# Covering a Greasy Edge: Nanobody Mutations Against a VOC Domain-Containing Protein

The target is a VOC domain-containing protein from an unclassified member of the Planctomycetota, and the binder is a nanobody. The site poses a mixed chemical problem. Much of it is greasy: L49, V75, L77, P78, P79 and L80 lie on loops and a strand, with L70 on a helix. Around them sit charged residues (E71, E73, K74, D81) and backbone polar groups that may want hydrogen-bond partners. A binder has to bury the grease without stranding the polar groups.

Structures and outcomes here are both computed; nobody has measured how tightly any of these designs binds.

Target sequence: MARFHHVGVPSKVRRDGETYLEGGKVHITDPGRHPYGFEYLRFERGSPLPKELQTMPHVAFMVESVEAALEGEKVVLPPLDATPELRVAFIMKDGVLIEVMQRR

Starting nanobody: QVQLQESGGGLVQPGGSLRLSCAASGSTYKILFMGWYRQDPGKGRELVALIMDNGFTNYAGSVKGRFTISRDNAKNTVYLEMSSLKPEDTAVYYCNASPQDSDGKYKSFWGQGTQVTVSS

Folding the sequences together gives this model.
């Protein structure tokens, strides 16, 4: 069963409390500190991440298995470890960019 | 059906280096990503490194700075250069490939595994 986690919102505005994810060249905010669960994403020039991630809002869900959640879906970013504790992937479903996340 | 052939595993002393190779054959579709996973006995497979067809890479934190993944898209072959090897890198290493079918759907194929042993 997927459990809603956050809404990812691409933004060019610098914000307090950003954390930098070097591999993606992106600054992110903590969705737990936002009243609507927004994770703002501010990408640097030259980010290697797919264009969809840099330009589209996304909805993120915790799932039991990222691999199982991808079966039959259109993959935008394949399974990878965003942190040692968190495996993620991105799919496109019905025009919606969806992040699936699995605690390791 | 995609078939993966791994090579390059073996026994090496701590601090040593190995190069793993994996060639994919039988795919009529673009291979979106290729990668390496490893497995300790009694545990699930863990991501070691992946590389997408556009060159994007991701590494497990425990190997970052020591391992380098690369691919040759013309040969559908992925490589893992392993340096500064540690005893905790001992595992069976599996090649993974995900061709994109005509509908863009995810499908994952695995090699048979190659043993890497880091030991005095």

Numbering simply counts along each chain as shown, not by an antibody scheme.

At the start, the binder's CDR1 places L32 on the target's V75 and F33 on P78 and P79. From CDR2, L50, M52, F56 and N58 cover the stretch from P48 to D81, helped by framework residue L47. In CDR3, K105 rests on G72, while Y106 covers L70 and V75 and pairs backbone to backbone with E73. This design is the first incumbent.

## Trial 1: L50E and F56I

Both mutations fall in CDR2. In the incumbent, L50 packs against the target's L80, and F56 spans P48, L49 and L80. The pair is predicted to destabilize the complex, so the incumbent stays. The model gives neither new side chain a reliable position. A negative charge facing leucine is a plausible problem, but F56I came along with it and the two can't be separated.

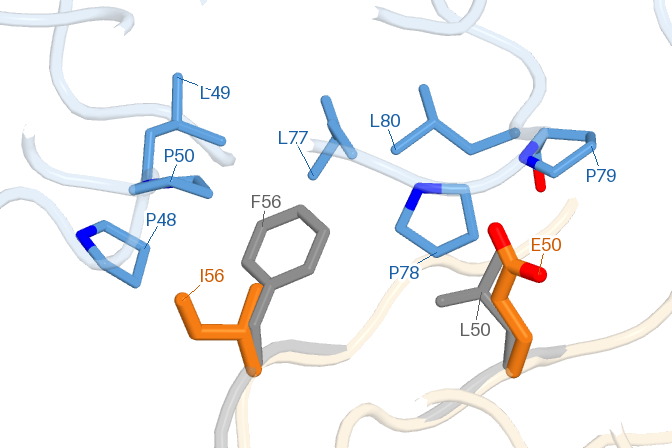
L50E and F56I, with old side chains gray, new ones orange and target residues blue, including P48, L49 and L80; the variant is laid onto the earlier design's pose. Each close-up shows one of several predicted models, with close polar atoms joined by dashes; the discussion ignores those that don't recur across predictions.

## Trial 2: G104E and K105Q

These CDR3 neighbors sit near the target's 72–75 loop: G104 grazes E73, K74 and V75, and K105 packs on G72. Together the mutations are predicted to leave stability about where it was, and they are not carried forward. The binder shifts. E104 finds no lasting contact and Q105 only brushes K74. Y106 loses L70 and its backbone pairing with E73, while F33 gains P50 and L77, and the Y37 side chain hydrogen-bonds to the backbone of P79. Those gains and losses may roughly cancel.

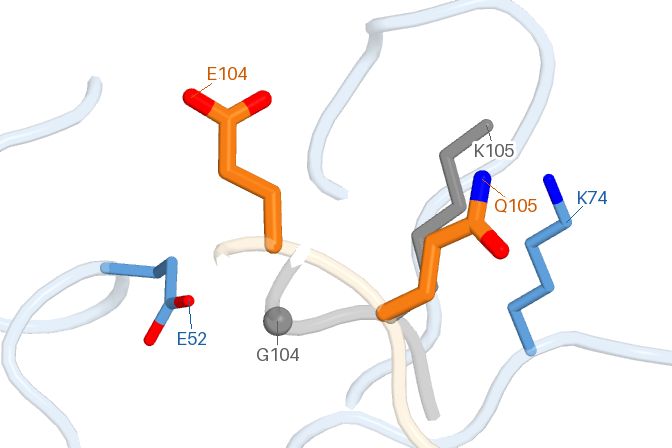
G104E and K105Q near the target's E52 and K74, with the old binder laid onto the new pose.

## Trial 3: F33S

In CDR1, F33 lies across the target's P78 and P79. Replacing this large aromatic ring with a small hydroxyl-bearing side chain is predicted to stabilize the complex, and F33S joins the incumbent. S33 still touches P78, and the binder's Y106 now reaches P79. Perhaps the smaller residue makes room for that tyrosine.

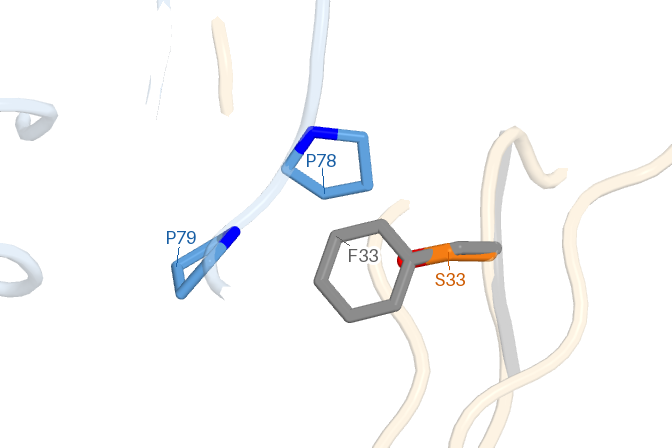
F33S beside the target's P78 and P79.

## Trial 4: F56I and N58D

F56 again covers the target's P48, L49 and L80. Nearby in CDR2, N58 packs on L80, and its side chain hydrogen-bonds to the backbone of D81. This pair is predicted to destabilize the complex by a large margin, and the incumbent stands. Neither new residue is placed with confidence. N58D brings a negative charge close to the acidic D81, a likely source of repulsion, though F56I may share the blame.

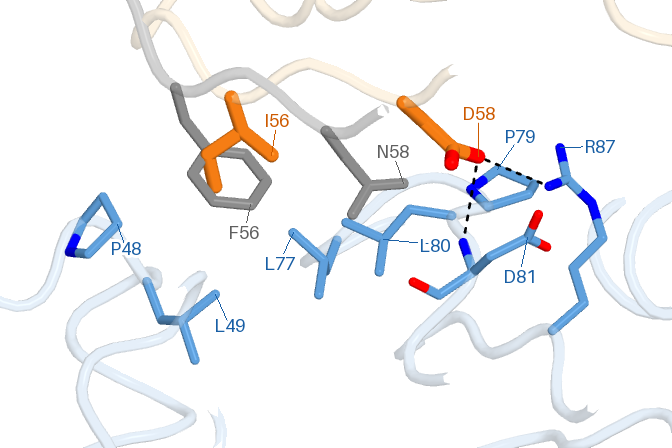
F56I and N58D, with target residues including P48, L49, L80 and D81.

## Trial 5: M52F and F56M

Here an aromatic residue arrives at one CDR2 position and leaves another. M52 packs on the target's L77 and P78; F56 covers P48, L49 and L80. The exchange is predicted to stabilize the complex strongly, and both mutations are carried forward. F52 holds L77 and P78 and adds L80, while M56 keeps P48 and L49. S33 loses its packing on P78. A likely reason is that the broad ring at 52 fills the leucine-proline surface better, but the trial doesn't show how much each mutation contributes.

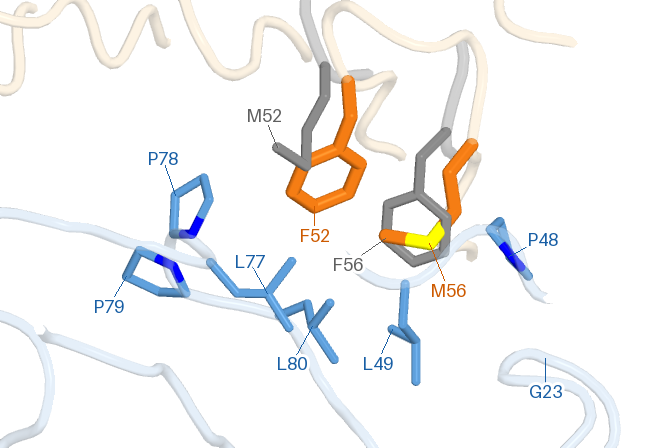
M52F and F56M, with target residues including P48, L49, L77, P78 and L80.

## Trial 6: L50Y and N58Y

Two tyrosines enter CDR2, replacing L50, which packs on the target's L80, and N58, which touches L80 and hydrogen-bonds to the backbone of D81. The double mutant is predicted to destabilize the complex severely; the incumbent is unchanged. Neither tyrosine settles into a trustworthy position. Two bulky rings may simply be too much for this space, though either one might be enough to cause the loss.

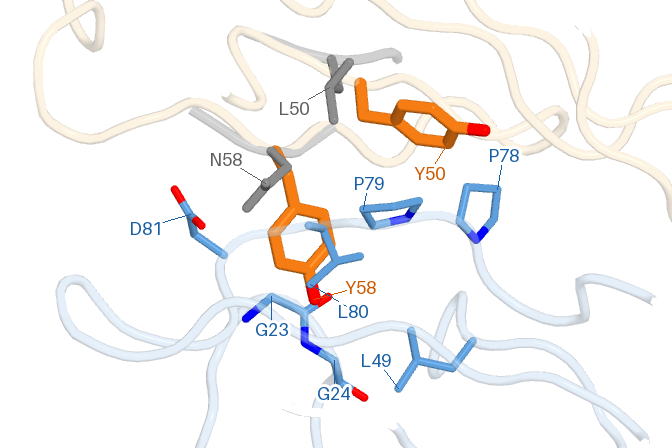
L50Y and N58Y, with target residues including L49, P78, L80 and D81.

## Trial 7: S33N and Y106F

S33 now only grazes the target's P78. Y106, in CDR3, packs on L70, V75 and P79 and pairs with the backbone of E73. Changing both is predicted to destabilize the complex greatly, so neither is kept. The modelled positions of N33 and F106 are unreliable. Y106F removes only a hydroxyl, and the recorded hydrogen bond runs through the backbone, so the contacts don't explain the size of the drop.

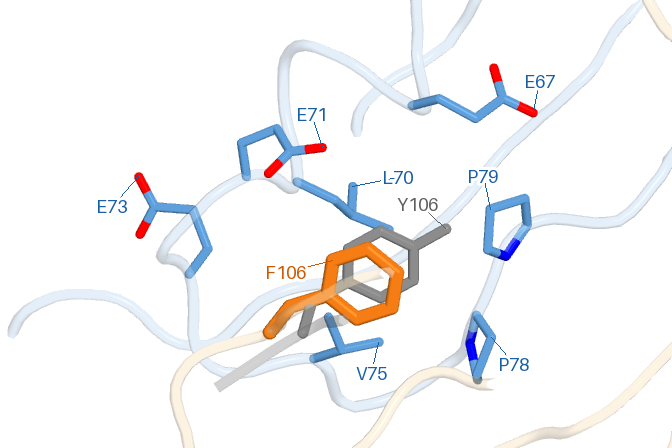
Y106F, with target residues including L70, E73, V75 and P79.

## Trial 8: L50T and F52H

L50 packs on the target's L80, and F52 on L77, P78 and L80. Both become more polar, and the result is predicted to destabilize the complex by a wide margin. The incumbent holds its place. No dependable contacts can be read for T50 or H52. Trading greasy surface for polarity opposite leucines is a reasonable explanation, shared between the two mutations.

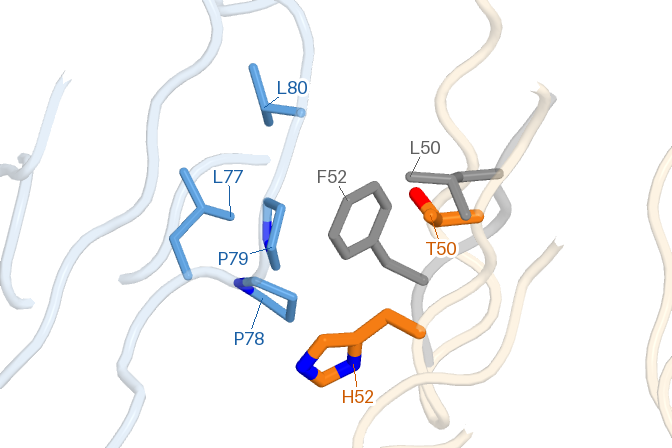
L50T and F52H beside the target's L77, P78, P79 and L80.

## Trial 9: K30R and P99V

K30 in CDR1 and P99 in CDR3 have no steady contact with the target. Mutating them is nonetheless predicted to stabilize the complex, and both changes enter the incumbent. R30 and V99 don't touch the target either. Elsewhere, Y106 adds a backbone hydrogen bond with G72, and K105 gives up packing on E73. An indirect effect on CDR3 is possible, but the contacts don't establish one.

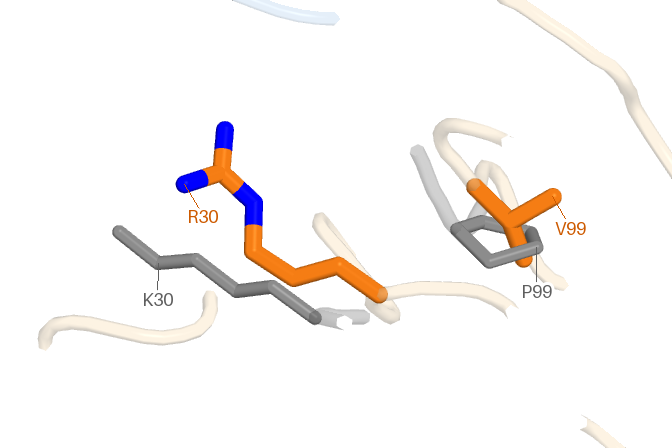
K30R and P99V, with no target residue close enough to be drawn.

## Trial 10: T28G and Y29F

These CDR1 residues also lie away from the target. The pair is predicted to make little difference to stability, and the incumbent goes on without it. G28 and F29 make no steady target contact, which fits the flat result.

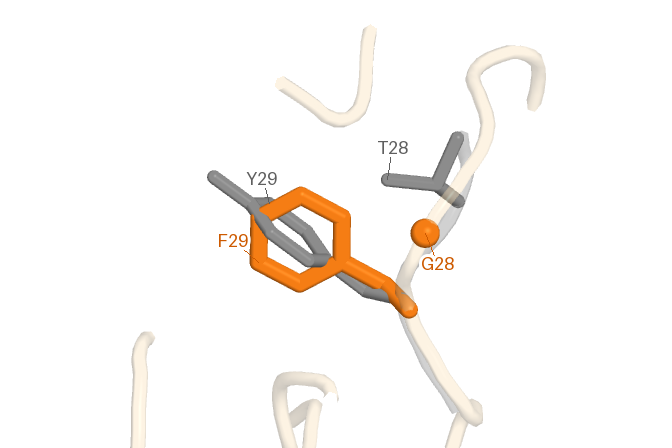
T28G and Y29F, with no target residue close enough to be drawn.

## Trial 11: N58I

This mutation tests N58 alone, where the side chain packs on the target's L80 and hydrogen-bonds to the backbone of D81. Isoleucine is predicted to destabilize the complex drastically, and N58 stays. The binder shifts: I58 moves onto P48, L32 leaves V75, and F52 leaves L80. Y37 picks up a side-chain hydrogen bond to the backbone of D81, but this doesn't rescue the design. Isoleucine's side chain can't form hydrogen bonds, which probably matters here.

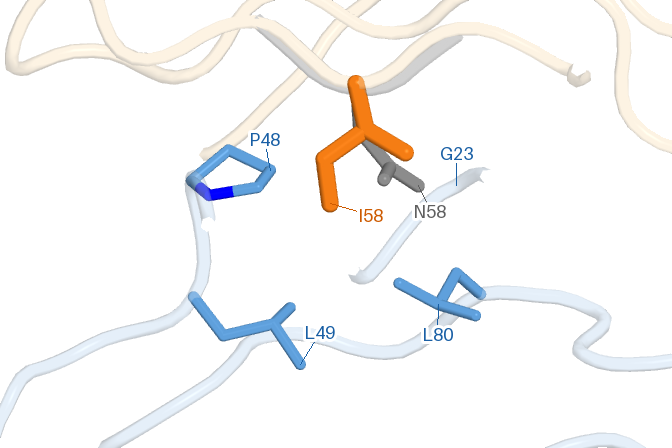
N58I near the target's G23, P48, L49 and L80, with the old binder laid onto the new pose.

## Trial 12: Y29F and S98G

Y29 is clear of the target, while S98, in CDR3, skims P78 and P79. Together these mutations are predicted to have almost no effect on stability, and they are set aside. G98 loses the light touch. S33 regains packing on P78, while Y106 gives up P79, so the small changes may offset one another.

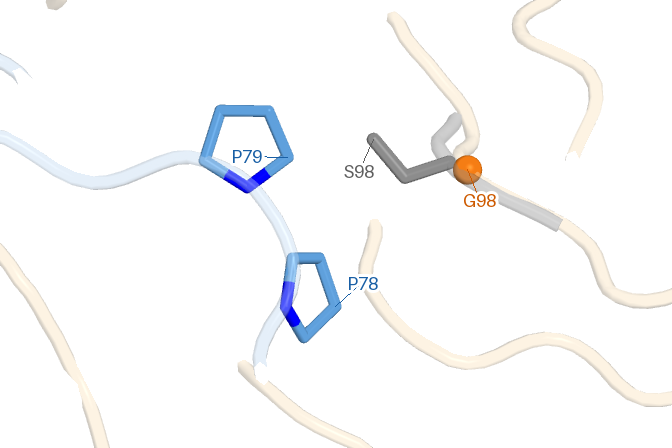
S98G beside the target's P78 and P79.

## Trial 13: Q100Y and G104D

Both CDR3 residues touch the target lightly: Q100 grazes K74 and V75, and G104 grazes E73, K74 and V75. The double mutation is predicted to destabilize the complex heavily, leaving the incumbent in place. Yet Y100 packs on V75 and its side chain hydrogen-bonds to the backbone there. Meanwhile D104 makes no steady contact, and Y106 loses its backbone pairing with both G72 and E73. That lost pairing may outweigh the new contacts; which mutation disrupts it is unclear.

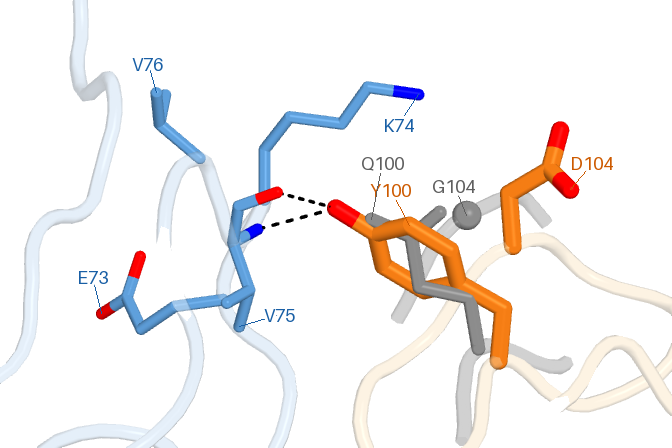
Q100Y and G104D near the target's E73, K74, V75 and V76.

## Trial 14: L32E

L32, in CDR1, packs on the target's V75. Glutamate there is predicted to destabilize the complex strongly, and leucine is retained. E32 has no reliable modelled position. As a lone mutation, it makes a clearer case: a charged side chain is a poor match for valine.

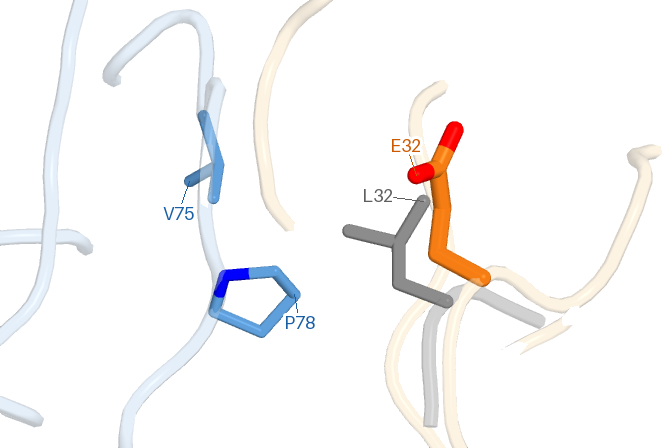
L32E near the target's V75 and P78.

## Trial 15: Y106S

Y106 packs on the target's L70, V75 and P79 and pairs through its backbone with G72 and E73. Cutting it to serine is predicted to destabilize the complex by a large amount, so the tyrosine remains. The binder shifts, and S106 hydrogen-bonds to the target's E52 through both backbone and side chain. K105 leaves G72, while L47 gains L80. Serine is probably too small to replace the tyrosine's greasy coverage.

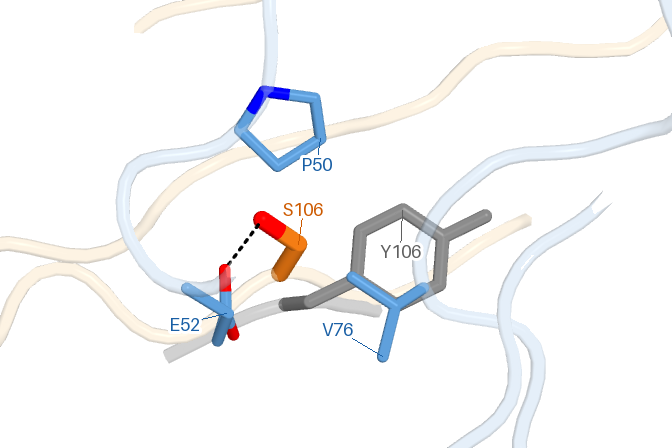
Y106S near the target's P50, E52 and V76, with the old binder laid onto the new pose.

## Trial 16: L50R

L50 is now changed by itself, away from its packing on the target's L80. Arginine is predicted to destabilize the complex markedly, and the incumbent persists. R50 merely skims P79, and F52 loses L77. A long, charged side chain likely suits this greasy spot badly.

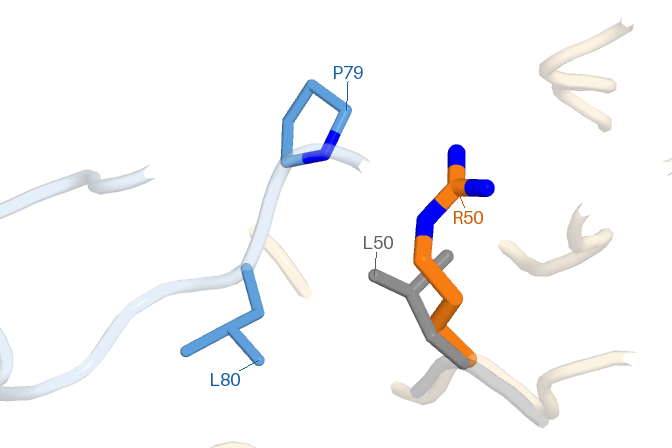
L50R near the target's P79 and L80.

## Trial 17: L32M and Y106I

L32 sits on the target's V75; Y106 covers L70, V75 and P79 and pairs with the backbones of G72 and E73. Both replacements are hydrophobic, yet the pair is predicted to destabilize the complex profoundly and is dropped. Neither M32 nor I106 is confidently placed. Losing the aromatic ring at 106 may contribute, but L32M remains a possible cause too.

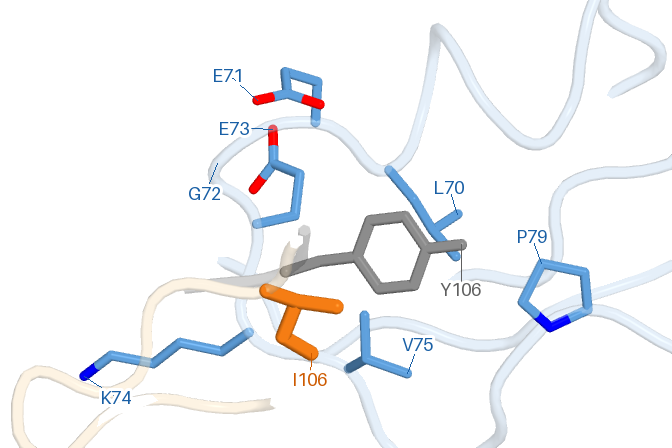
Y106I, with target residues including L70, G72, E73, V75 and P79; the variant is laid onto the earlier design's pose.

## Trial 18: F52Y and K105R

F52 packs on the target's L77, P78 and L80, and K105 packs on G72. The combination is predicted to destabilize the complex sharply, and the incumbent survives. R105 still packs on G72. Y52 keeps P78 and hydrogen-bonds through its side chain to the backbone of P79, but loses L77 and L80. The added hydroxyl may fit poorly among the leucines, though K105R can't be ruled out.

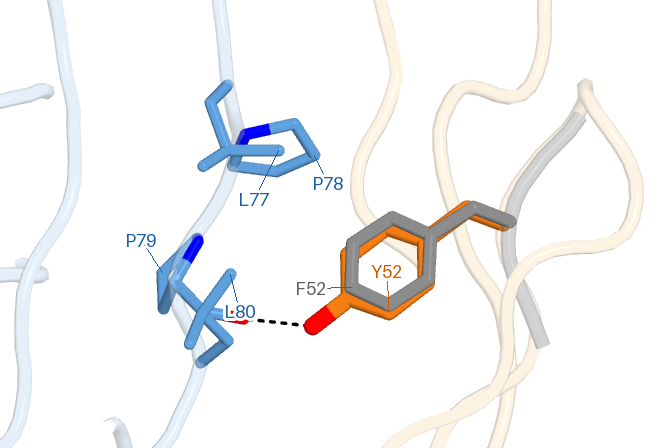
F52Y near the target's L77, P78, P79 and L80.

## The best design

The overall best is the incumbent set in trial 9, carrying K30R, F33S, M52F, F56M and P99V. It is predicted to form a far more stable complex than the starting design, with moderate confidence in the modelled interface.

Final nanobody: QVQLQESGGGLVQPGGSLRLSCAASGSTYRILSMGWYRQDPGKGRELVALIFDNGMTNYAGSVKGRFTISRDNAKNTVYLEMSSLKPEDTAVYYCNASVQDSDGKYKSFWGQGTQVTVSS

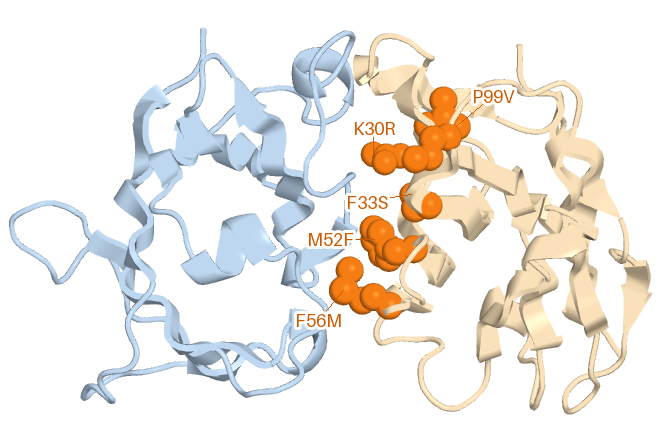
The whole final complex, with the target pale blue, the binder pale orange and the side chains that differ from the start shown as orange spheres.

## What this target wants from a binder

The predictions favor greasy side chains over the target's leucines, valine and prolines. At 50, leucine against L80 is the safest choice: arginine alone fares badly, as does every pair that replaces this leucine. At 32, leucine suits V75, and glutamate alone is heavily penalized; methionine was tried only alongside a change at Y106.

Position 52 seems to want a flat, fully greasy ring. Phenylalanine arrived with F56M in a much-improved design, while histidine and tyrosine appeared only in losing pairs. Methionine at 56 works with F52 and keeps P48 and L49 covered.

The predictions also favor keeping polar partners where the backbone needs them. N58 both packs on L80 and hydrogen-bonds to the backbone of D81. Isoleucine alone is costly there, and aspartate and tyrosine fail in pairs. Y106 combines broad packing with backbone pairing to G72 and E73. Serine alone is strongly disfavored, and phenylalanine and isoleucine offer no support as substitutes, though each came with a second change.

Bigger isn't always better: at 33, small serine beats phenylalanine. Nor do added contacts guarantee a gain, as Q100Y with G104D shows. Positions away from the target, such as 28 and 29, appear tolerant, while the benefit of K30R with P99V remains unexplained. Above all, avoid putting charge against the L80 and V75 surfaces, and be wary of any change that disturbs Y106's backbone pairing.